# Reshaping a nanobody against a DUF3617 protein

The surface this nanobody covers is built largely from β-strands, with greasy side chains set among polar and charged ones. It belongs to a DUF3617 family protein from Pseudocitrobacter faecalis. Every structure and outcome here comes from computational prediction of the interface, not from measurement.

Target: MKRVKLAAIFAFTLAGSHSAMALDIQPGEWVRESTGKTTHVCYTEKMVAHLKKISPGNETTKEGCTNKYTKNTDTLLVNETICYKQDTKMHSVVEEKKISDTELRMNIKMDLESGGKKASFNTETVEKFVGKECSEASKGKAQK

Starting nanobody: EVQLVESGGGLVQAGGSLRLSCVASGIIIGSPPLAWYRQPPGNERDWVATIAPDFITYADSVKGRFTVSRDNAKNTLYLQMNSLEPEDTATYYCWDWQNQIWGQGTLVTVSS

Co-folded model of the target and the binder:
């Protein structure tokens, strides 16, 4: 038992390394551009490493919303959210897509039904890499 | 990360009017759907109104009296409340459907 487990642990460690696919974001300062506004954000090494811990399929529920990551590859992270709040239903899909080492795109598709009315919308945000060193201003914001 | 801050609550006489504001700060993506909710004392939060790019909807209890609007240049959601009734007494919250966050709330008290 112990000798077989020790050998399996080493083999499993190699297989575990092989299965660690996750959205590949270059750590550092990025700028987000949306609707004529820009914001600087810092993707820290800790935040980027956390992406490797996201297992597609796991669900969490908070505030009447259920969140599930449905994909996490080296180029694509997809989160699906379904909310029910009294007279409102919301279904959203958020995609974070790696275009290149210096460009990401976030797309939000949302279906909303509220007060008997329905709407769908699609919003896109472009994120561009600035540099490996985050400014002091961007370091004050946690990205999770 | 987005933060929402409501303001404009206070004490108002029945039949009066009040305008609430909800200022969003941080990263604002497009024109996310926003909502007003209210929590009467000792009760759960009740939906009041939703605004999205293509529509505005209201709870039956506030139709014709409340009007929601937004100013995207100021990242501000408004709730104009007219013909206020004592039953409108509550802490009013804005909610961001895209980021799934609440503001801290602003208290409205309507006296008889």
């Amino acid at each position: 038992m112990k000798r077989v487990k020790l050998a399996a642990i080493f083999a499993f460690t190699l297989a575990g390394s092989h299965s660690a696919m996750a959205l590949d974001i270059q750590p550092g300062e990025w700028v987000r551009e949306s609707t004529g506004k820009t914001t600087h954000v810092c993707y820290t090494e800790k935040m980027v490493a956390h992406l490797k811990k996201i297992s597609p399929g796991n669900e969490t529920t908070k505030e009447g919303c259920t969140n599930k990551y449905t994909k996490n590859t080296d180029t694509l992270l997809v989160n699906e959210t379904i909310c029910y709040k009294q007279d409102t239903k919301m279904h959203s899909v958020v995609e974070e897509k790696k275009i290149s080492d210096t460009e990401l795109r976030m797309n939000i598709k949302m279906d909303l039904e509220s007060g008997g009315k329905k709407a769908s919308f699609n919003t896109e945000t472009v994120e561009k890499f600035v540099g490996k060193e985050c400014s002091e201003a961007s370091k004050g914001k946690a990205q999770k | 990360e987005v933060q929402l801050v409501e303001s404009g609550g206070g004490l108002v006489q029945a039949g009066g009017s009040l305008r609430l504001s909800c200022v969003a700060s941080g990263i604002i993506i497009g024109s996310p759907p926003l909502a007003w909710y209210r929590q009467p004392p000792g009760n759960e939060r009740d939906w009041v109104a939703t605004i999205a790019p293509d529509f505005i909807t209201y709870a039956d209890s506030v139709k014709g009296r409340f009007t929601v609007s937004r100013d995207n240049a100021k990242n501000t959601l408004y709730l104009q409340m007219n013909s206020l009734e004592p039953e409108d007494t509550a802490t009013y919250y804005c909610w961001d459907w895209q980021n799934q966050i609440w503001g801290q709330g602003t208290l409205v008290t309507v006296s008889s």

Numbering runs sequentially along each chain, without an antibody numbering scheme. All changes are in the binder, mostly in its binding loops, CDR1 to CDR3. Each trial is compared with the working design, the highest-ranking sequence so far.

## Trial 1: W97A

What happens when this CDR3 tryptophan becomes alanine?

Prediction: The variant ranks lower. W97 rests against target C83, K85, T88, M90 and L112, and with alanine the binder has no reliable placement. A methyl group probably cannot cover this largely nonpolar patch.

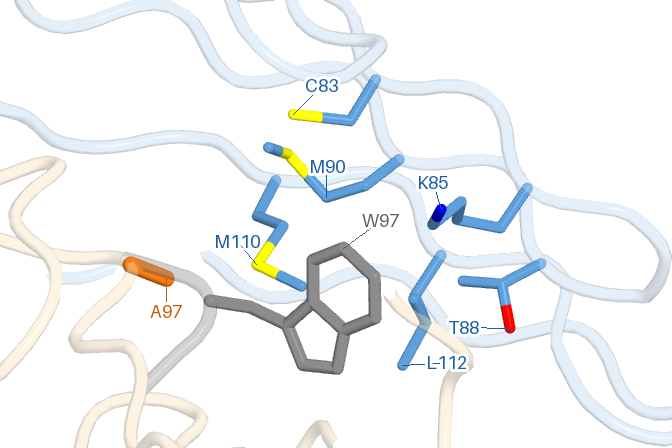
W97A near target C83, K85, T88 and M90, with the old side chain gray, the new one orange and target residues blue. These views use one predicted model apiece and draw its polar contacts as dashes; a bond that most other predictions lack is treated as absent in the text.

## Trial 2: W95M

Can methionine stand in for CDR3's other tryptophan?

Prediction: It ranks lower. W95 lies against target K85, while the variant's position is uncertain. A flexible chain may be a poor substitute for a broad ring beside the lysine.

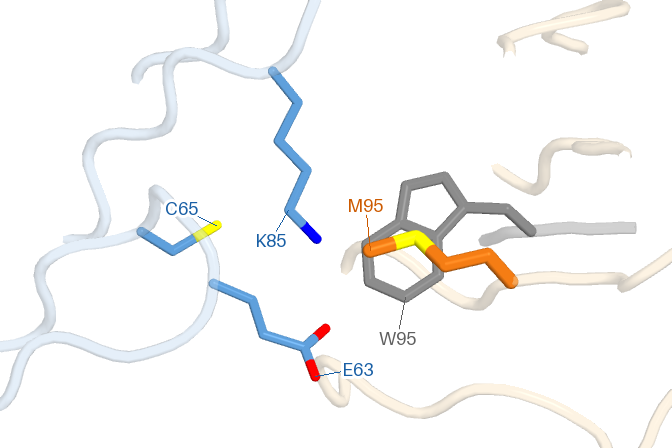
W95M with target E63, C65 and K85.

## Trial 3: D54E+T57Q+W97Q

How do two CDR2 changes fare alongside glutamine in CDR3?

Prediction: Together they rank lower. Originally D54 grazes target A119, T57 hydrogen-bonds to the backbone of target S114, and W97 covers its nonpolar patch. The variant yields no trustworthy complex. Losing the ring is a plausible cause, though not an isolated one.

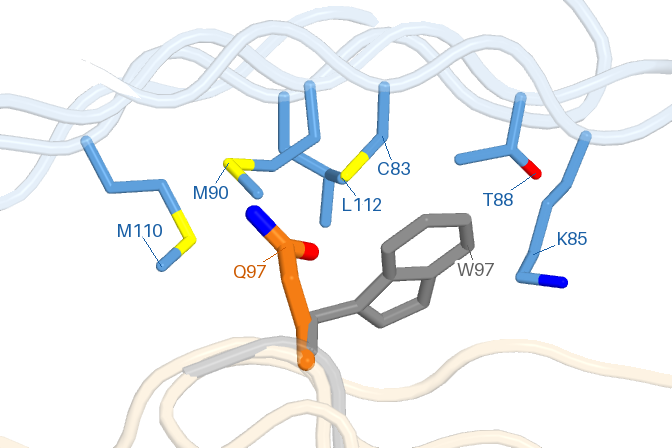
W97Q laid onto the earlier design's pose, near target C83, K85 and M90.

## Trial 4: Q100M

What does methionine do late in CDR3?

Prediction: This design ranks higher. Q100 touches target C65 and hydrogen-bonds to T81. M100 lies against both, reaches target N67 and makes a backbone hydrogen bond to K62. The binder also shifts, bringing its P53 against target F121 and drawing W97 away from L112, so the benefit may extend beyond the methionine's own fit. Q100M enters the working design.

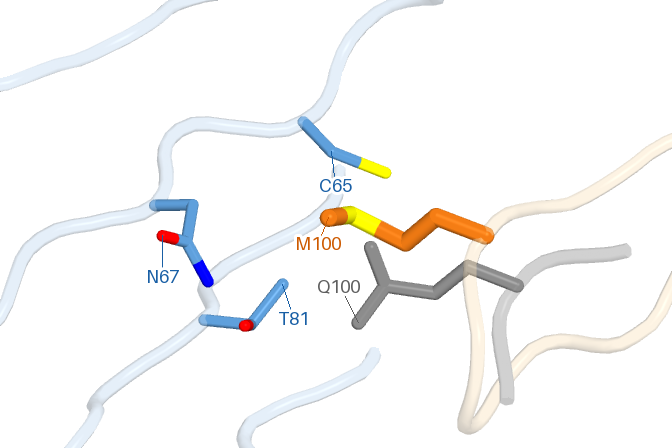
Q100M with target C65, N67 and T81.

## Trial 5: I27V+G30S+W97R

What about two small CDR1 changes with arginine in CDR3?

Prediction: The combination ranks far lower. Beforehand, I27 touches target V41, G30 has no consistent partner, and W97 meets target C83, K85 and T88. Afterwards the binder cannot be placed with confidence. Arginine may clash in charge with target K85, but the CDR1 changes could contribute too.

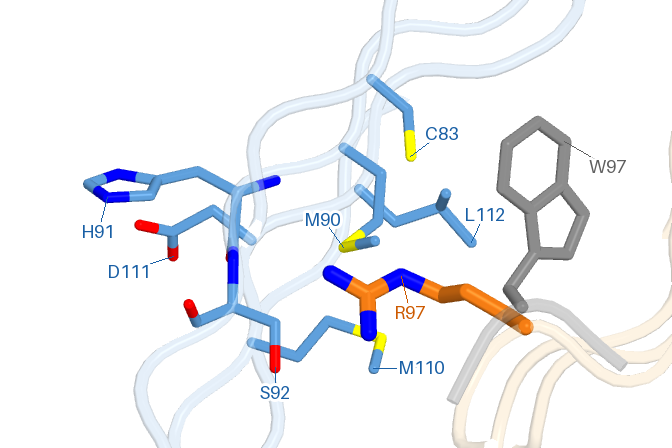
W97R laid onto the earlier design's pose, near target C83, M90 and M110.

## Trial 6: W97F

How does phenylalanine fare at the same CDR3 position?

Prediction: It ranks far higher. F97 keeps the contacts with target C83, K85 and T88 and adds M90. Binder P33 also reaches target M90, while M100 trades target T81 for T60 and T66. Given the alanine result, the patch seems to favor a ring, with a compact one seating more easily. W97F is carried forward.

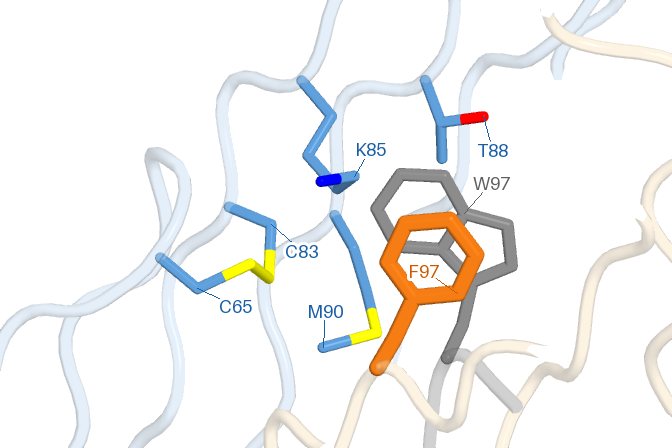
W97F with target C83, K85, T88 and M90.

## Trial 7: T50Q+F55S+T57I

What follows from three changes across CDR2?

Prediction: The design ranks far lower. T50 and T57 both hydrogen-bond to target S114, and F55 spreads over target L112, S114, K117, K118 and A119. The variant has no dependable binding mode. Both threonine hydroxyls and the ring disappear together, so their contributions cannot be separated.

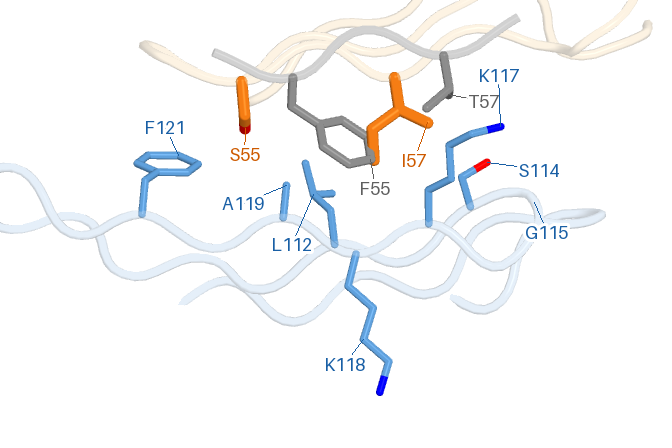
F55S and T57I near target L112, S114, K117 and A119.

## Trial 8: T57D

What does a negative charge do in CDR2?

Prediction: This one ranks lower. T57 hydrogen-bonds to target S114 and leans on K117. D57 forms a salt bridge with K117 but loses S114. Water competes strongly for exposed charges, so the new pair may not repay the lost hydrogen bond and close fit.

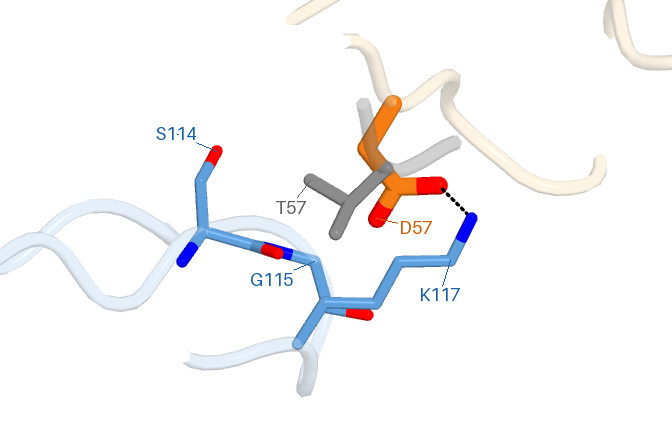
T57D with target S114, G115 and K117.

## Trial 9: I28S

Can serine replace this CDR1 isoleucine?

Prediction: The result ranks far lower. I28 makes a backbone hydrogen bond to target R32, and with S28 the complex becomes uncertain. Serine has the same backbone, so that contact does not explain the drop. Isoleucine's branched shape may help position the loop.

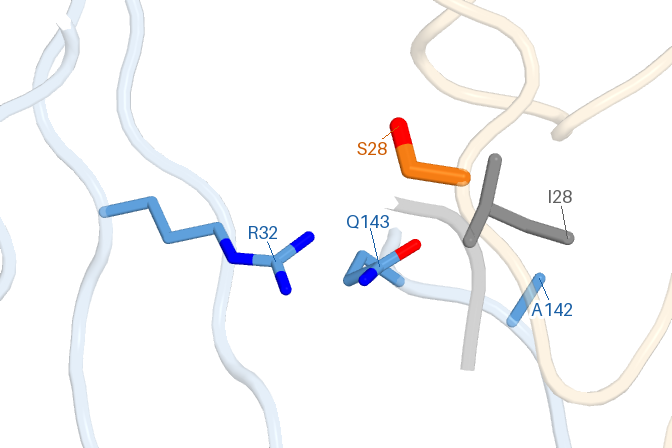
I28S laid onto the earlier design's pose, near target R32, A142 and Q143.

## Trial 10: I29R+G30F+D54K

How do larger CDR1 residues and a CDR2 charge reversal fare?

Prediction: The trio ranks higher. I29 touches target V94 and M106, whereas R29 keeps M106 and forms a salt bridge with E96. G30 only brushes the surface, but F30 covers target V94, M106 and I108. Position 54 has no lasting partner before or after. Charge pairing and nonpolar burial could both help, though neither is tested alone. All three changes stay.

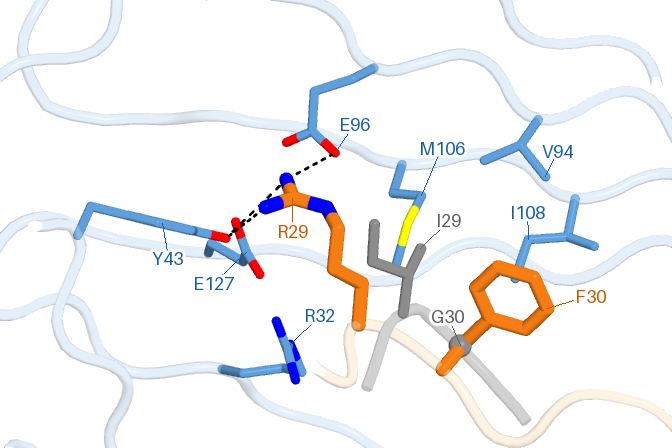
I29R and G30F with target V94, E96, M106 and I108.

## Trial 11: N99R

Does arginine make a difference here in CDR3?

Prediction: The ranking is about level. Neither N99 nor R99 consistently touches the target, which probably leaves the charge little to act on. The working design keeps N99.

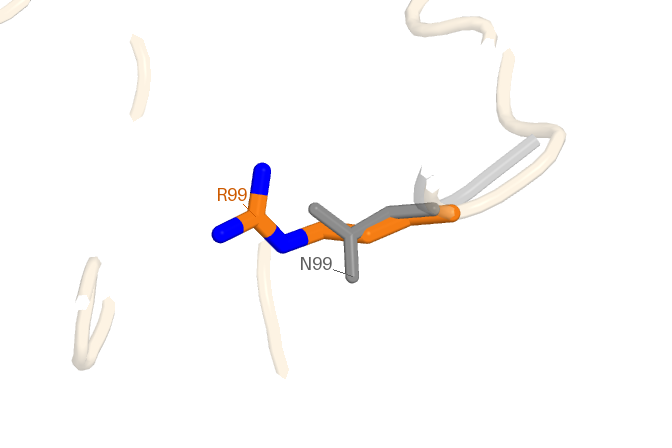
N99R, with no target residue close enough to draw.

## Trial 12: S31T

What does an extra methyl group do in CDR1?

Prediction: The two designs rank about the same. Neither side chain holds a contact with the target. Elsewhere, binder R29 gains a backbone hydrogen bond to target R32, and binder Y37 loses a hydrogen bond to D87. S31T is not adopted here.

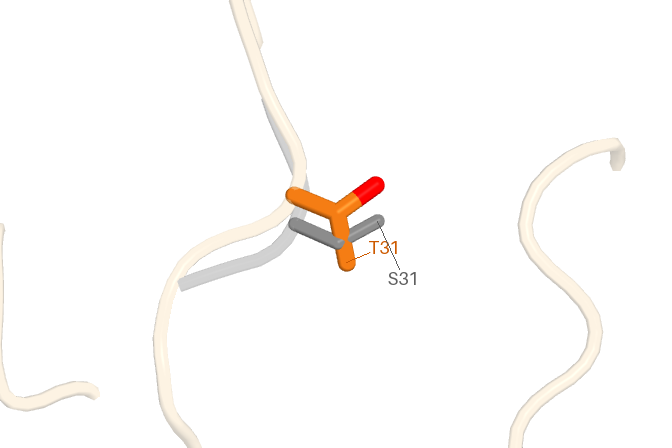
S31T, with no target residue near enough to show.

## Trial 13: R29P+S31T+P33A

What if CDR1 gains one proline and loses another, along with S31T?

Prediction: This set ranks higher. R29's contacts with target E96 and M106 give way to P29's with Y69, N79 and V94. T31 stays clear of the target, and A33 keeps target M110 but loses M90. Binder I28 now meets target Y43 and M47, and P32 takes over V94 from F30.

Proline restricts the backbone, so moving it may reshape the loop to suit this nonpolar surface. S31T makes little difference alone, which points to the other two changes without separating them. All three join the working design.

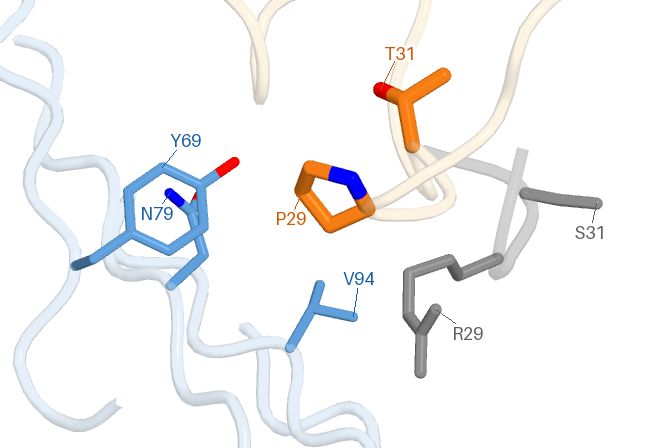
R29P and S31T near target Y69, N79 and V94, with the old binder laid onto the new pose.

## Trial 14: Q98E

Can glutamate replace this CDR3 glutamine?

Prediction: It ranks lower. Q98 hydrogen-bonds to target N67 and T81 through its backbone and to N79, T81 and S92 through its side chain, and also touches V94. E98 keeps only the backbone bond to N67. Glutamine's amide both donates and accepts hydrogen bonds, whereas charged glutamate only accepts, probably a poor match for this neutral site.

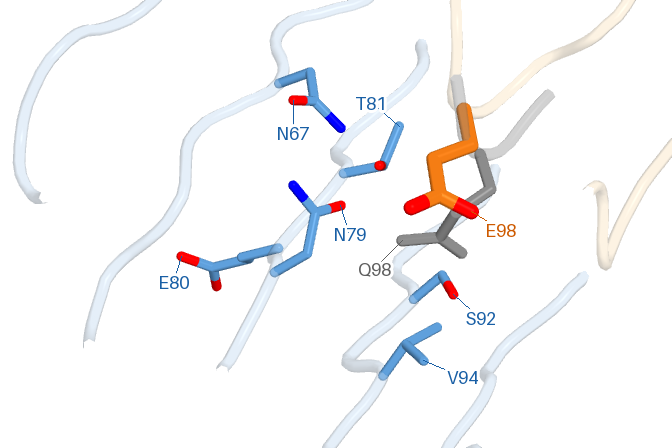
Q98E with target N67, N79, T81 and S92.

## Trial 15: P29Y+W95H+Q98L

How does the design handle tyrosine in CDR1 with histidine and leucine in CDR3?

Prediction: It ranks far lower. The binder shifts, and Y29 meets target M106 in place of Y69, N79 and V94. W95 rests on target E63, but H95 merely skims K85. L98 touches target V94 and I108 without any of glutamine's hydrogen bonds. With so much disturbed, no single change can be blamed.

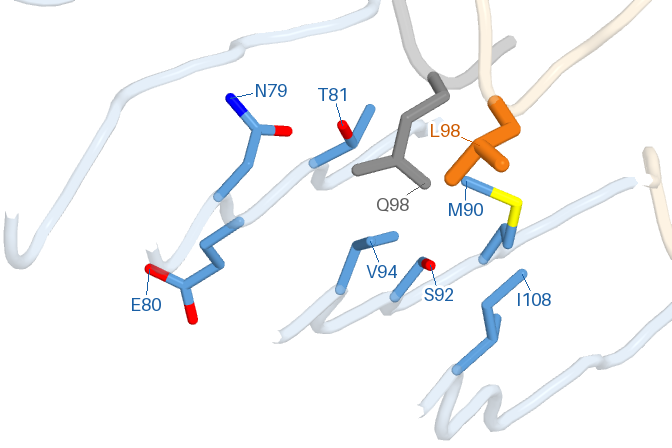
Q98L with target N79, T81, S92, V94 and I108.

## Trial 16: Q98F

What does an aromatic ring do at position 98 of CDR3?

Prediction: The variant ranks far lower. F98 retains the backbone bond to target N67 and presses against N79 and V94, but the other hydrogen bonds vanish. Binder P29 and P32 also lose target V94. The ring seems to crowd CDR1 and, like glutamate and leucine, cannot reproduce the amide's bonding.

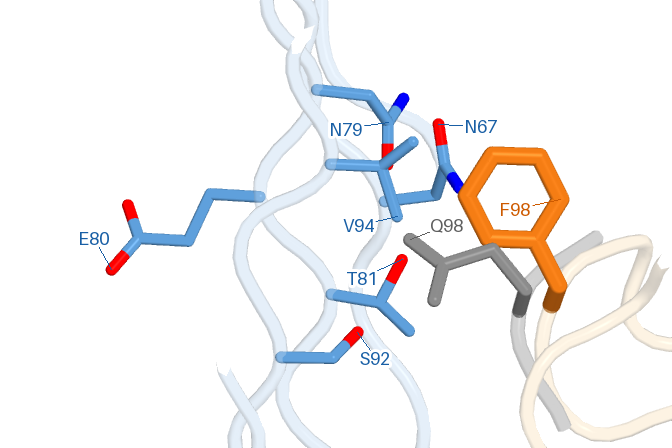
Q98F with target N79, T81, S92 and V94.

## Trial 17: I28L

Is leucine interchangeable with isoleucine in CDR1?

Prediction: Leucine ranks lower. I28 nestles against target Y43, M47 and L51, while L28 makes only glancing contact with Y69, L77 and E96. Together with the serine result, this suggests that isoleucine's branch next to the backbone matters, beyond greasiness alone.

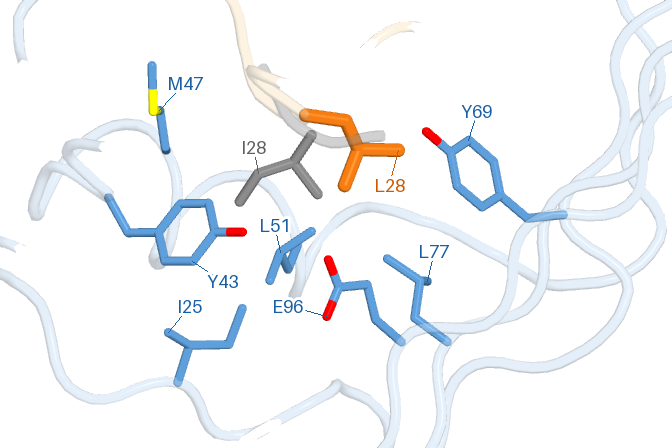
I28L with target Y43, M47, L51, Y69 and L77.

## The resulting design

The best design overall comes from trial 13 and carries I29P+G30F+S31T+P33A+D54K+W97F+Q100M. It ranks far higher than the start and has a confidently predicted interface, though whether it really binds is unknown.

Final nanobody: EVQLVESGGGLVQAGGSLRLSCVASGIIPFTPALAWYRQPPGNERDWVATIAPKFITYADSVKGRFTVSRDNAKNTLYLQMNSLEPEDTATYYCWDFQNMIWGQGTLVTVSS

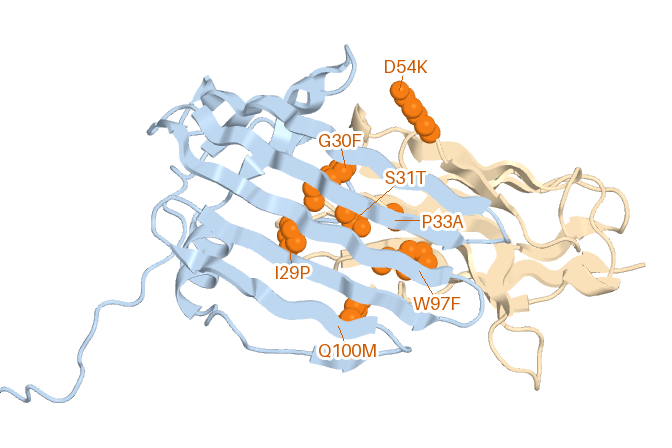
The whole final complex, with the target pale blue, the binder pale orange and side chains that differ from the start as orange spheres.

## What this target wants

In CDR3, the predictions favor a compact aromatic ring at 97, against target K85, T88 and M90. They favor a neutral amide at 98, bonding to target N79, T81 and S92, and methionine at 100, beside target C65 and N67. Tryptophan is preferred to methionine at 95.

In CDR1, they favor nonpolar shapes: isoleucine at 28 against target Y43, M47 and L51, with P29, F30 and P32 covering the surface around target V94, M106 and I108. Support for P29 and F30 comes only from combined changes. In CDR2, the favored arrangement has threonines at 50 and 57 bonding to target S114, with F55 alongside, although only 57 is tested alone.

The predictions argue against removing the ring at 97, putting an acid or a greasy side chain at 98, replacing I28 with serine or leucine, and trading T57's hydrogen bond for a salt bridge. The changes tried singly at 31 and 99, which lack steady target contacts, make little predicted difference.